Scientist: Which surface does this nanobody cover? Its target is a winged helix-turn-helix transcriptional regulator from Candidatus Methanarcanum hacksteinii.

The target sequence is: MELPATRSIHEGLDFEIVNKMESNPKITRTELASDLGVAESTISNHISSLIADGYIAREGSKKTGVWVILRK

The starting nanobody is: QVQLAETGGGLVQPGGARTLSCAASESISSFQLLGWYRQAPGKPRELVAEISNRGLTKYGDSLKGRFTISRDNAANTVNLQMNNLAPEDTALYYCNAKKIEDEELSEYWGQGTQVTVSS

Predicted starting complex, target first:
Amino acid sequence: MELPATRSIHEGLDFEIVNKMESNPKITRTELASDLGVAESTISNHISSLIADGYIAREGSKKTGVWVILRK
Amino acid sequence: QVQLAETGGGLVQPGGARTLSCAASESISSFQLLGWYRQAPGKPRELVAEISNRGLTKYGDSLKGRFTISRDNAANTVNLQMNNLAPEDTALYYCNAKKIEDEELSEYWGQGTQVTVSS
């Protein structure tokens, strides 16, 4: 029996970002950059990729919305 | 408003196969995630299969590799091939689509198509 072909985030900056969002769904890009010791532009680039691949999104308005994890 | 329409349900004998199809009112390439969920009477709705824009798939734990999700861009459908069906697969099967615009999630559901596996 073949194992299911499952891809998930297990390490690296994407993993850290998703974990932070899971723990604090209102976390901002600025807070992520500070917490993870990287430039805010680096966070923005990784978030854009995670959204494009369907890993994360925001629910609610831009002002009051929260991060939701769609897949890991 | 996005509309999703499921077809392919019906009565199936145990051990049989069936393909469900979900047609969307706009290009399926506009959705980051497309999938199938099911709900049997008295049970919570559960994930059956999900496929991303880039073809990454995820399947529900209880399916034991019997189901395959695929996209057909030419037909503008997302399809679920179901094999070796058993009575526990009897459920209302729903198409689901998730669109992300300006980072915001929108979620859409079909009305569902019934699959009944006779015992």

Colleague: It covers the end of a helix, the adjoining strand and nearby loops. With each chain numbered sequentially, not by an antibody scheme, the binder's CDR1 lies against target Gly54 and Leu70, CDR2 meets Asp53 and Arg71, and CDR3 reaches Arg29, Ile51, Ala57 and Arg58. The structures and binding effects are all computed, so experiments might show something different. Each mutant is built on the best design so far, the reference, and its edits are kept only if it does better.

Scientist: What does Gln32→Ile + Leu33→Arg do? In CDR1, Gln32 grazes target Ile51, Ala52 and Gly54, while Leu33 rests on target Gly54 and Leu70.

Colleague: The modelled interaction gets weaker, and no reliable pose emerges. Arginine may suit that nonpolar patch poorly, but either edit could be responsible.

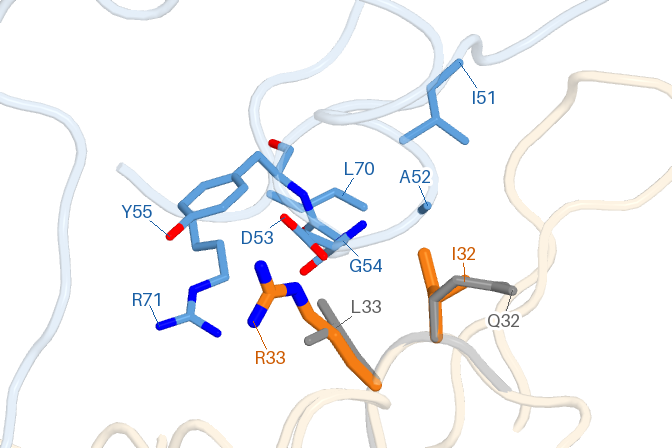
Gln32→Ile + Leu33→Arg is overlaid on the reference pose, with old side chains gray, new ones orange and target residues, including Gly54 and Leu70, blue. Each close-up shows one of several predicted models, with close polar atoms joined by dashes; some don't hold up in repeat predictions, and the text doesn't count them.

Scientist: And Ser52→Asn + Lys58→Ile in CDR2? Ser52 brushes target Asp53 and Arg71, and Lys58 has no lasting contact.

Colleague: Predicted affinity increases, making this the reference. Asn52 hydrogen-bonds to the backbone of target Asp53, and both new side chains lie against target Arg71. The bond and the packing may both help, though their shares cannot be separated.

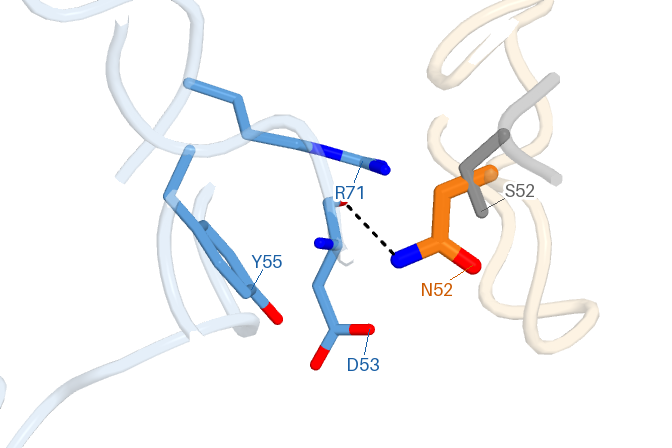
Ser52→Asn is shown with target Asp53, Tyr55 and Arg71.

Scientist: What about Thr57→Trp + Glu103→Gln? Thr57 in CDR2 skims target Arg71. Glu103 in CDR3 forms a salt bridge with target Arg29, contacts Ile51 and Arg58, and pairs backbones with Arg58.

Colleague: That pair is expected to reduce affinity sharply, and the binder's placement becomes uncertain. Neutral glutamine cannot keep the salt bridge, although tryptophan's bulk could also be the cause.

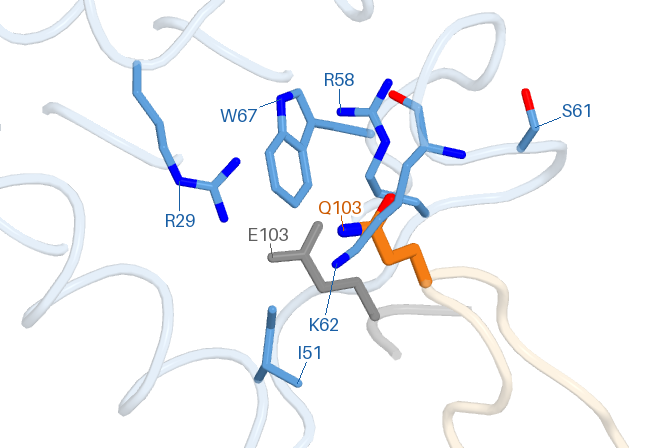
Glu103→Gln is overlaid on the reference pose near target Arg29, Ile51 and Arg58.

Scientist: Arg54 in CDR2 lies against target Asp53 in a salt bridge. What happens with Arg54→Glu?

Colleague: It is predicted to diminish binding. Glu54 puts a negative charge beside that aspartate, probably turning attraction into repulsion.

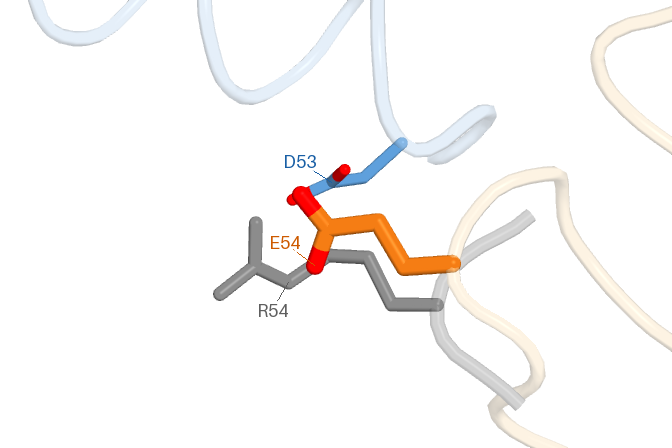
Arg54→Glu appears beside target Asp53.

Scientist: How does Asn53→Met fare? This CDR2 asparagine hydrogen-bonds to the backbone of target Ala52.

Colleague: Predicted affinity is about the same, so Asn53 stays. Methionine only grazes that alanine, which suggests the hydrogen bond is dispensable.

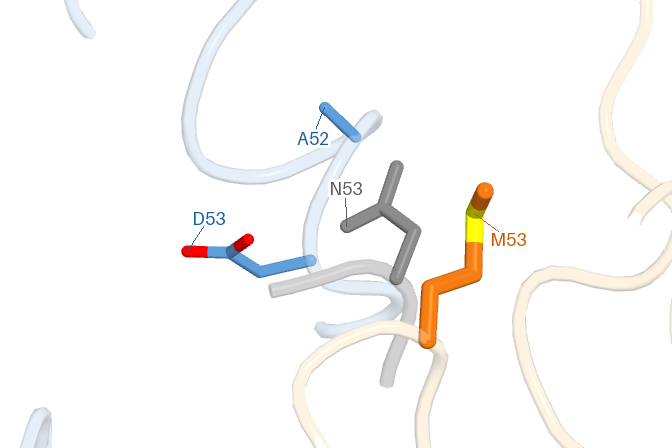
Asn53→Met is drawn with target Ala52 and Asp53.

Scientist: What does Arg54→Ile do at the binder's salt bridge to target Asp53?

Colleague: The modelled interaction gets much weaker, with no dependable pose to inspect. A short, branched hydrocarbon presumably cannot replace arginine's reach and charge.

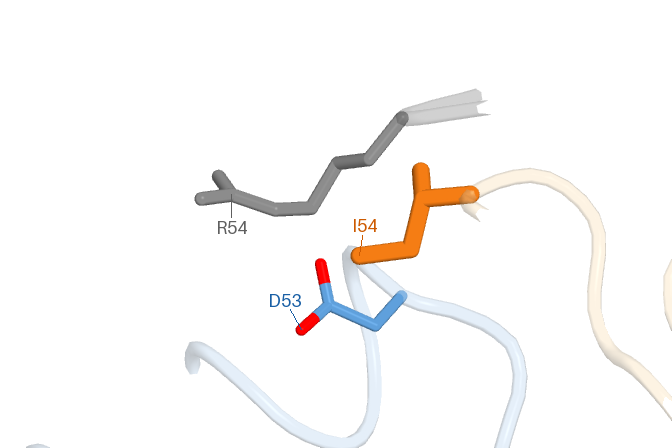
Arg54→Ile is shown next to target Asp53.

Scientist: And Asp102→Glu, at a CDR3 position with no persistent target contact?

Colleague: Predicted binding is essentially unchanged, and Asp102 remains. Glutamate finds no stable partner either, so its extra length seems to add nothing.

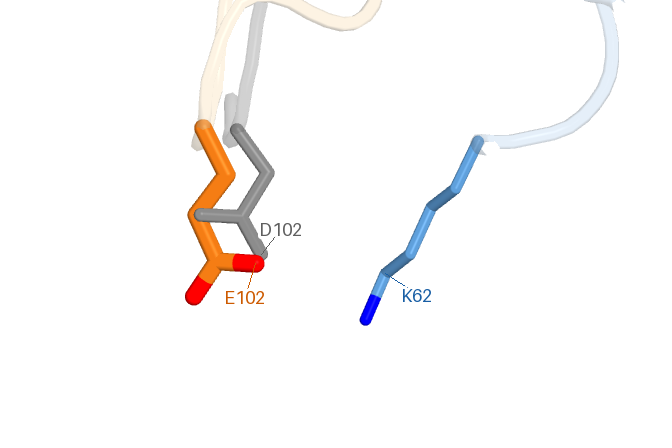
Asp102→Glu appears with target Lys62.

Scientist: Leu56 in CDR2 now lightly touches target Arg7, Ser8, Tyr55 and Arg71. What comes of Leu56→Asp?

Colleague: It is predicted to boost binding and joins the reference. Asp56 settles against target Arg7, and its backbone hydrogen-bonds to target Arg71. These gains apparently outweigh the loss of binder Asn53's bond to target Ala52.

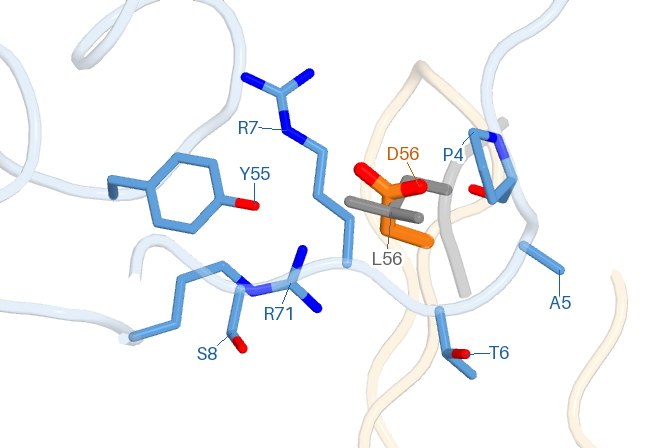
Leu56→Asp is shown among target Arg7, Ser8, Tyr55 and Arg71.

Scientist: With the binder's aspartate on target Arg7 and Arg71, what does Asp56→Trp change?

Colleague: Predicted affinity holds level, so Asp56 stays. Tryptophan keeps those contacts and adds target Asp53 and Tyr55, while binder Asn52 loses its packing on target Arg71. The backbone bond common to both versions may matter more than the side chain's charge or size.

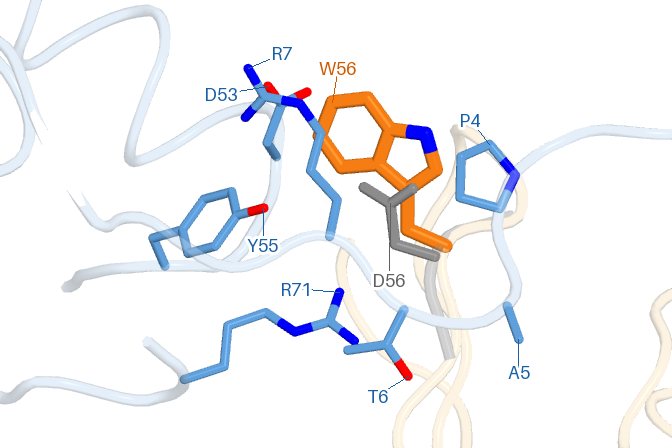
Asp56→Trp is drawn with target Arg7, Asp53, Tyr55 and Arg71.

Scientist: Gly55 in CDR2 just reaches target Ala5. What about Gly55→Asp?

Colleague: The modelled interaction gets stronger, and Asp55 is carried forward. It has no consistent target contact, though binder Asn53 regains its bond to target Ala52. The contacts do not clearly explain the gain; an effect on loop shape is possible.

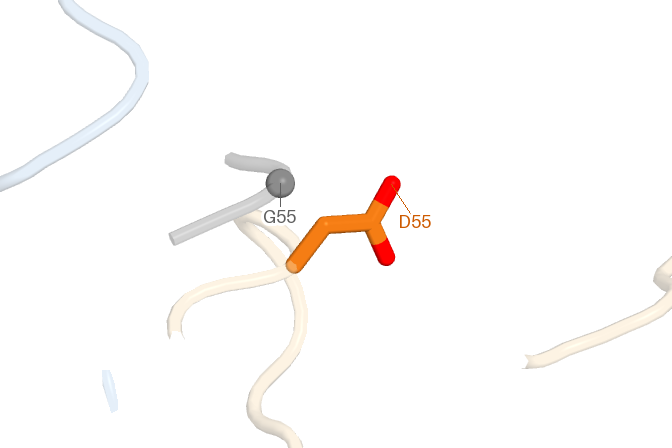
Gly55→Asp is shown with no target residue near enough to draw.

Scientist: Ile100 in CDR3 nestles against target Ile51 and Ala57. How does Ile100→Leu do?

Colleague: Predicted affinity decreases steeply, and the binder cannot be placed with confidence. Both side chains are hydrophobic and similar in size, so this patch probably depends on isoleucine's shape, which branches closer to the backbone.

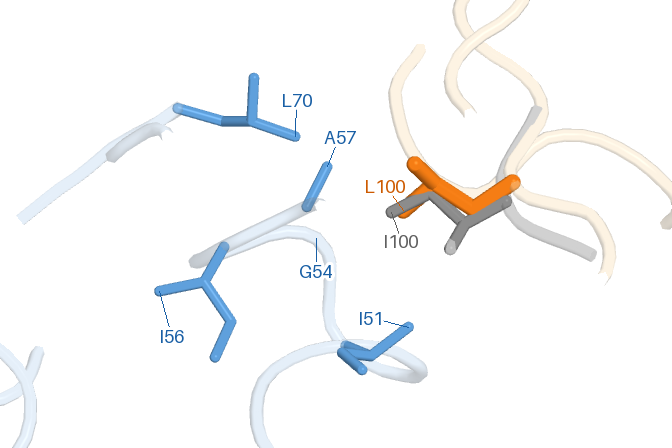
Ile100→Leu appears with target Ile51, Ala57 and Leu70.

Scientist: And Asn52→Arg? Binder Asn52 bonds to the backbone of target Asp53 and leans on target Arg71.

Colleague: It is expected to reduce affinity greatly. Arg52 keeps those contacts and adds a hydrogen bond to target Tyr55, but brings positive charge close to target Arg71. Binder Leu33 and Arg54 also lose packing on target Arg71 and Asp53, respectively. Repulsion and crowding likely outweigh the added contact.

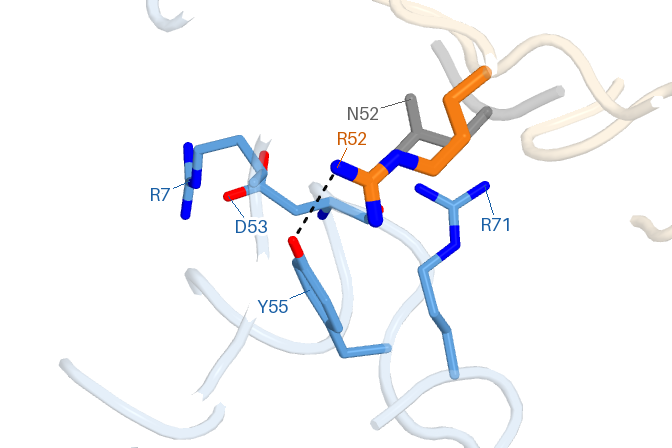
Asn52→Arg is shown with target Asp53, Tyr55 and Arg71.

Scientist: What about Ile58→Asp + Glu103→Ile? Binder Ile58 rests on target Arg71, and Glu103 engages target Arg29, Ile51 and Arg58.

Colleague: The modelled interaction gets far weaker, leaving no trustworthy pose. The mutant removes both a hydrophobic side chain and a salt-bridging charge, and either loss could account for it.

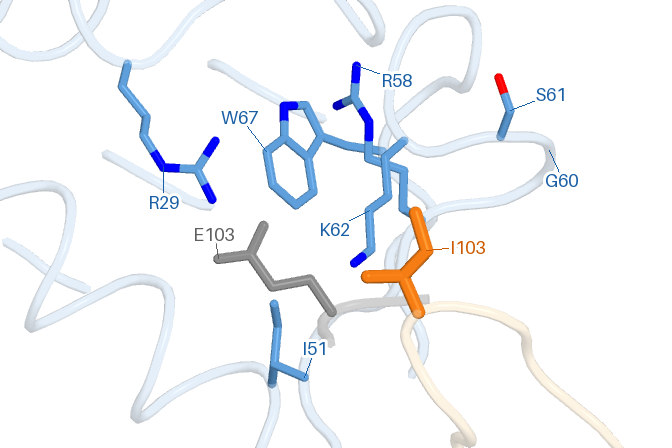
Glu103→Ile is drawn near target Arg29, Ile51 and Arg58.

Scientist: Binder Thr57 has only a glancing contact with target Arg71. What does Thr57→Asp do?

Colleague: Expected affinity hardly moves, and the reference stands. Asp57 makes no sustained contact, so an acid here seems poorly placed to pair with that arginine.

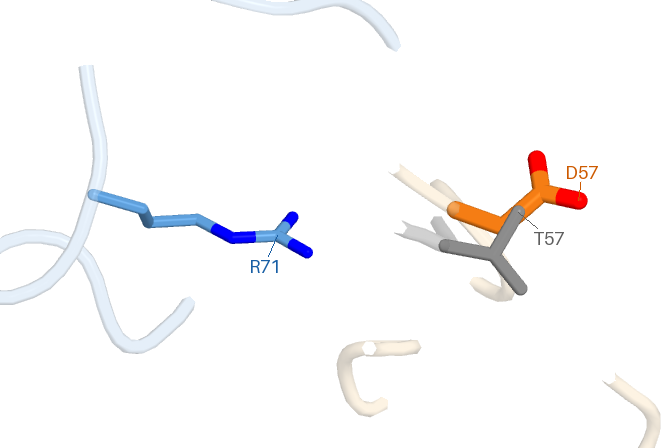
Thr57→Asp appears with target Arg71.

Scientist: How about Arg54→Leu? The binder's arginine now touches target Leu3 as well as bridging to Asp53.

Colleague: It is predicted to diminish binding severely. Leucine still touches target Asp53 but forms no salt bridge, while binder Asp56 gains a hydrogen bond to target Tyr55 and a salt bridge to target Arg71. Taken with glutamate and isoleucine, this suggests that arginine's pairing with target Asp53 is hard to replace.

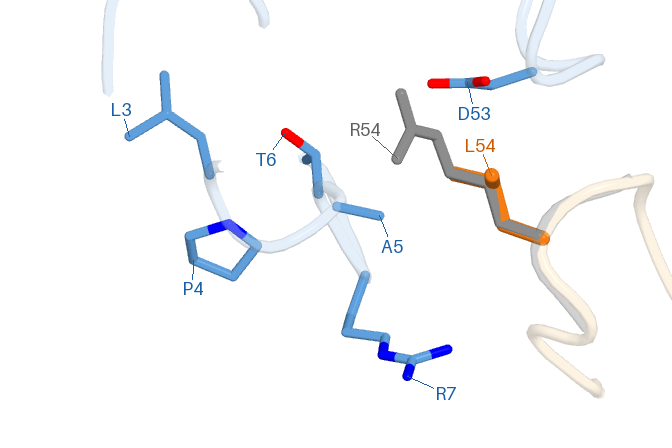
Arg54→Leu is shown with target Leu3, Arg7 and Asp53.

Scientist: And Ile51→Val + Asn53→Asp in CDR2? Binder Ile51 grazes target Arg71, and Asn53 bonds to the backbone of target Ala52.

Colleague: Predicted affinity decreases greatly. Val51 keeps its faint contact, but the new aspartate has no steady partner. Binder Leu33, Asn52 and Ile100 lose contacts with target Gly54, Asp53 and Ile51, respectively, while binder Lys98 and Ile100 pick up target Leu70. The interface seems to shift, perhaps because the new acid repels target Asp53, though neither edit is tested alone.

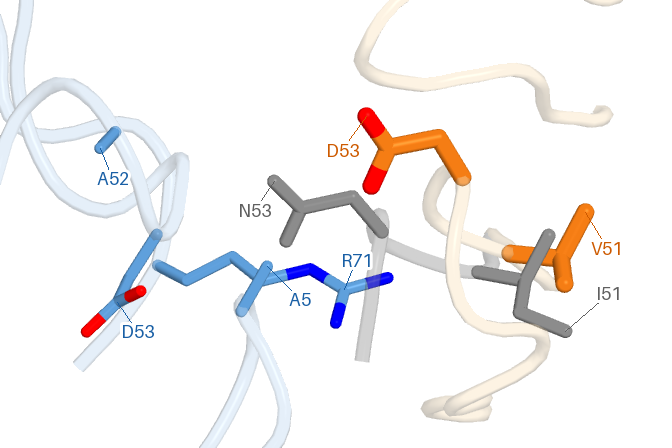
Ile51→Val + Asn53→Asp is drawn with target Ala52, Asp53 and Arg71.

Scientist: Glu104 in CDR3 skims target Arg58 and Gly60. What follows from Glu104→Leu?

Colleague: It is expected to enhance affinity, and the mutant becomes the reference. Leu104 fits against target Arg58, Ser61 and Lys62, and binder Asp102 gains packing and a salt bridge with that lysine. Arginine and lysine have long hydrocarbon stems, which plausibly suit leucine.

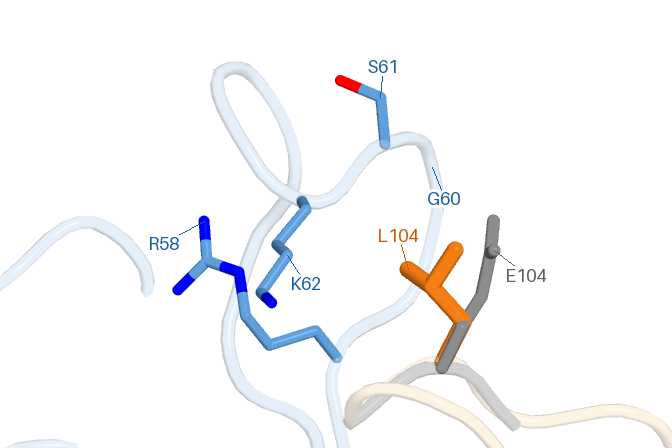
Glu104→Leu appears among target Arg58, Gly60, Ser61 and Lys62.

Scientist: What about Leu33→Thr + Asn53→Ile? Binder Leu33 now sits on target Gly54, Leu70 and Arg71, while Asn53 only brushes target Ala52.

Colleague: The modelled interaction gets much weaker. Thr33 and Ile53 make only faint contacts, and binder Leu105 leaves target Glu59, although binder Gln32 gains target Gly54. Losing leucine's nonpolar bulk is a likely cause, but Ile53 may contribute.

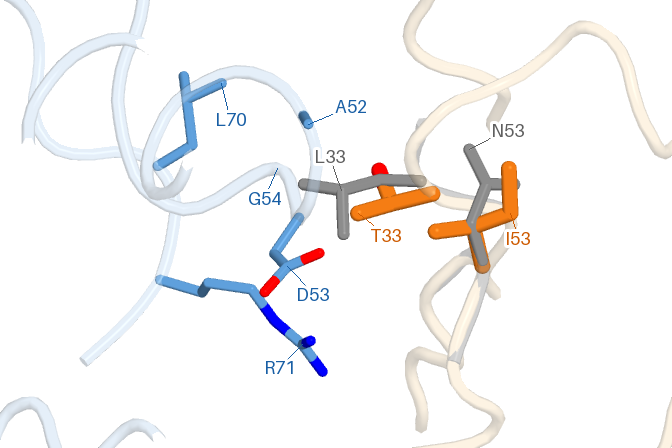
Leu33→Thr + Asn53→Ile is shown with target Ala52, Gly54, Leu70 and Arg71.

Scientist: Which design is best overall?

Colleague: The one carrying Ser52→Asn + Gly55→Asp + Leu56→Asp + Lys58→Ile + Glu104→Leu. Its predicted binding is far stronger than the starting nanobody's, and its interface is modelled with confidence.

Its sequence is: QVQLAETGGGLVQPGGARTLSCAASESISSFQLLGWYRQAPGKPRELVAEINNRDDTIYGDSLKGRFTISRDNAANTVNLQMNNLAPEDTALYYCNAKKIEDELLSEYWGQGTQVTVSS

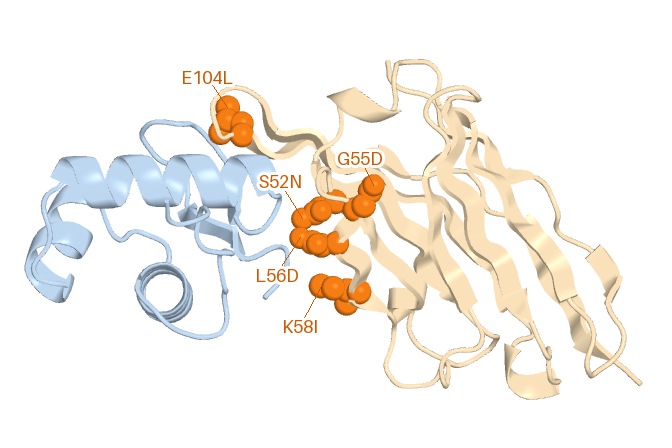
The whole final complex shows the target in pale blue and the binder in pale orange, with side chains that differ from the start as orange spheres.

Scientist: So what does this target want from a binder?

Colleague: The predictions favor nonpolar packing combined with matched charges. For packing, they favor binder Leu33 on target Gly54 and Leu70, Ile100 on target Ile51 and Ala57, and Leu104 along target Arg58 and Lys62. Binder Glu103 and Leu105 also pair their backbones with target Arg58.

Among the charges, binder Arg54 facing target Asp53 has the clearest support. Binder Glu103, Asp102 and Glu50 meet target Arg29, Lys62 and Arg71, respectively, though no mutant isolates those charges. Around target Arg71, the predictions favor a compact, neutral hydrogen-bonding residue at binder position 52 together with isoleucine at 58, plus a backbone bond from position 56, where aspartate and tryptophan do about equally well. Aspartate at binder position 55 appears to help indirectly.

They argue against replacing binder Arg54, changing the branching of Ile100, or putting a bulky positive residue at position 52 beside target Arg71. Paired edits that remove binder Leu33 or Glu103 also fare poorly, as does Ile51→Val + Asn53→Asp.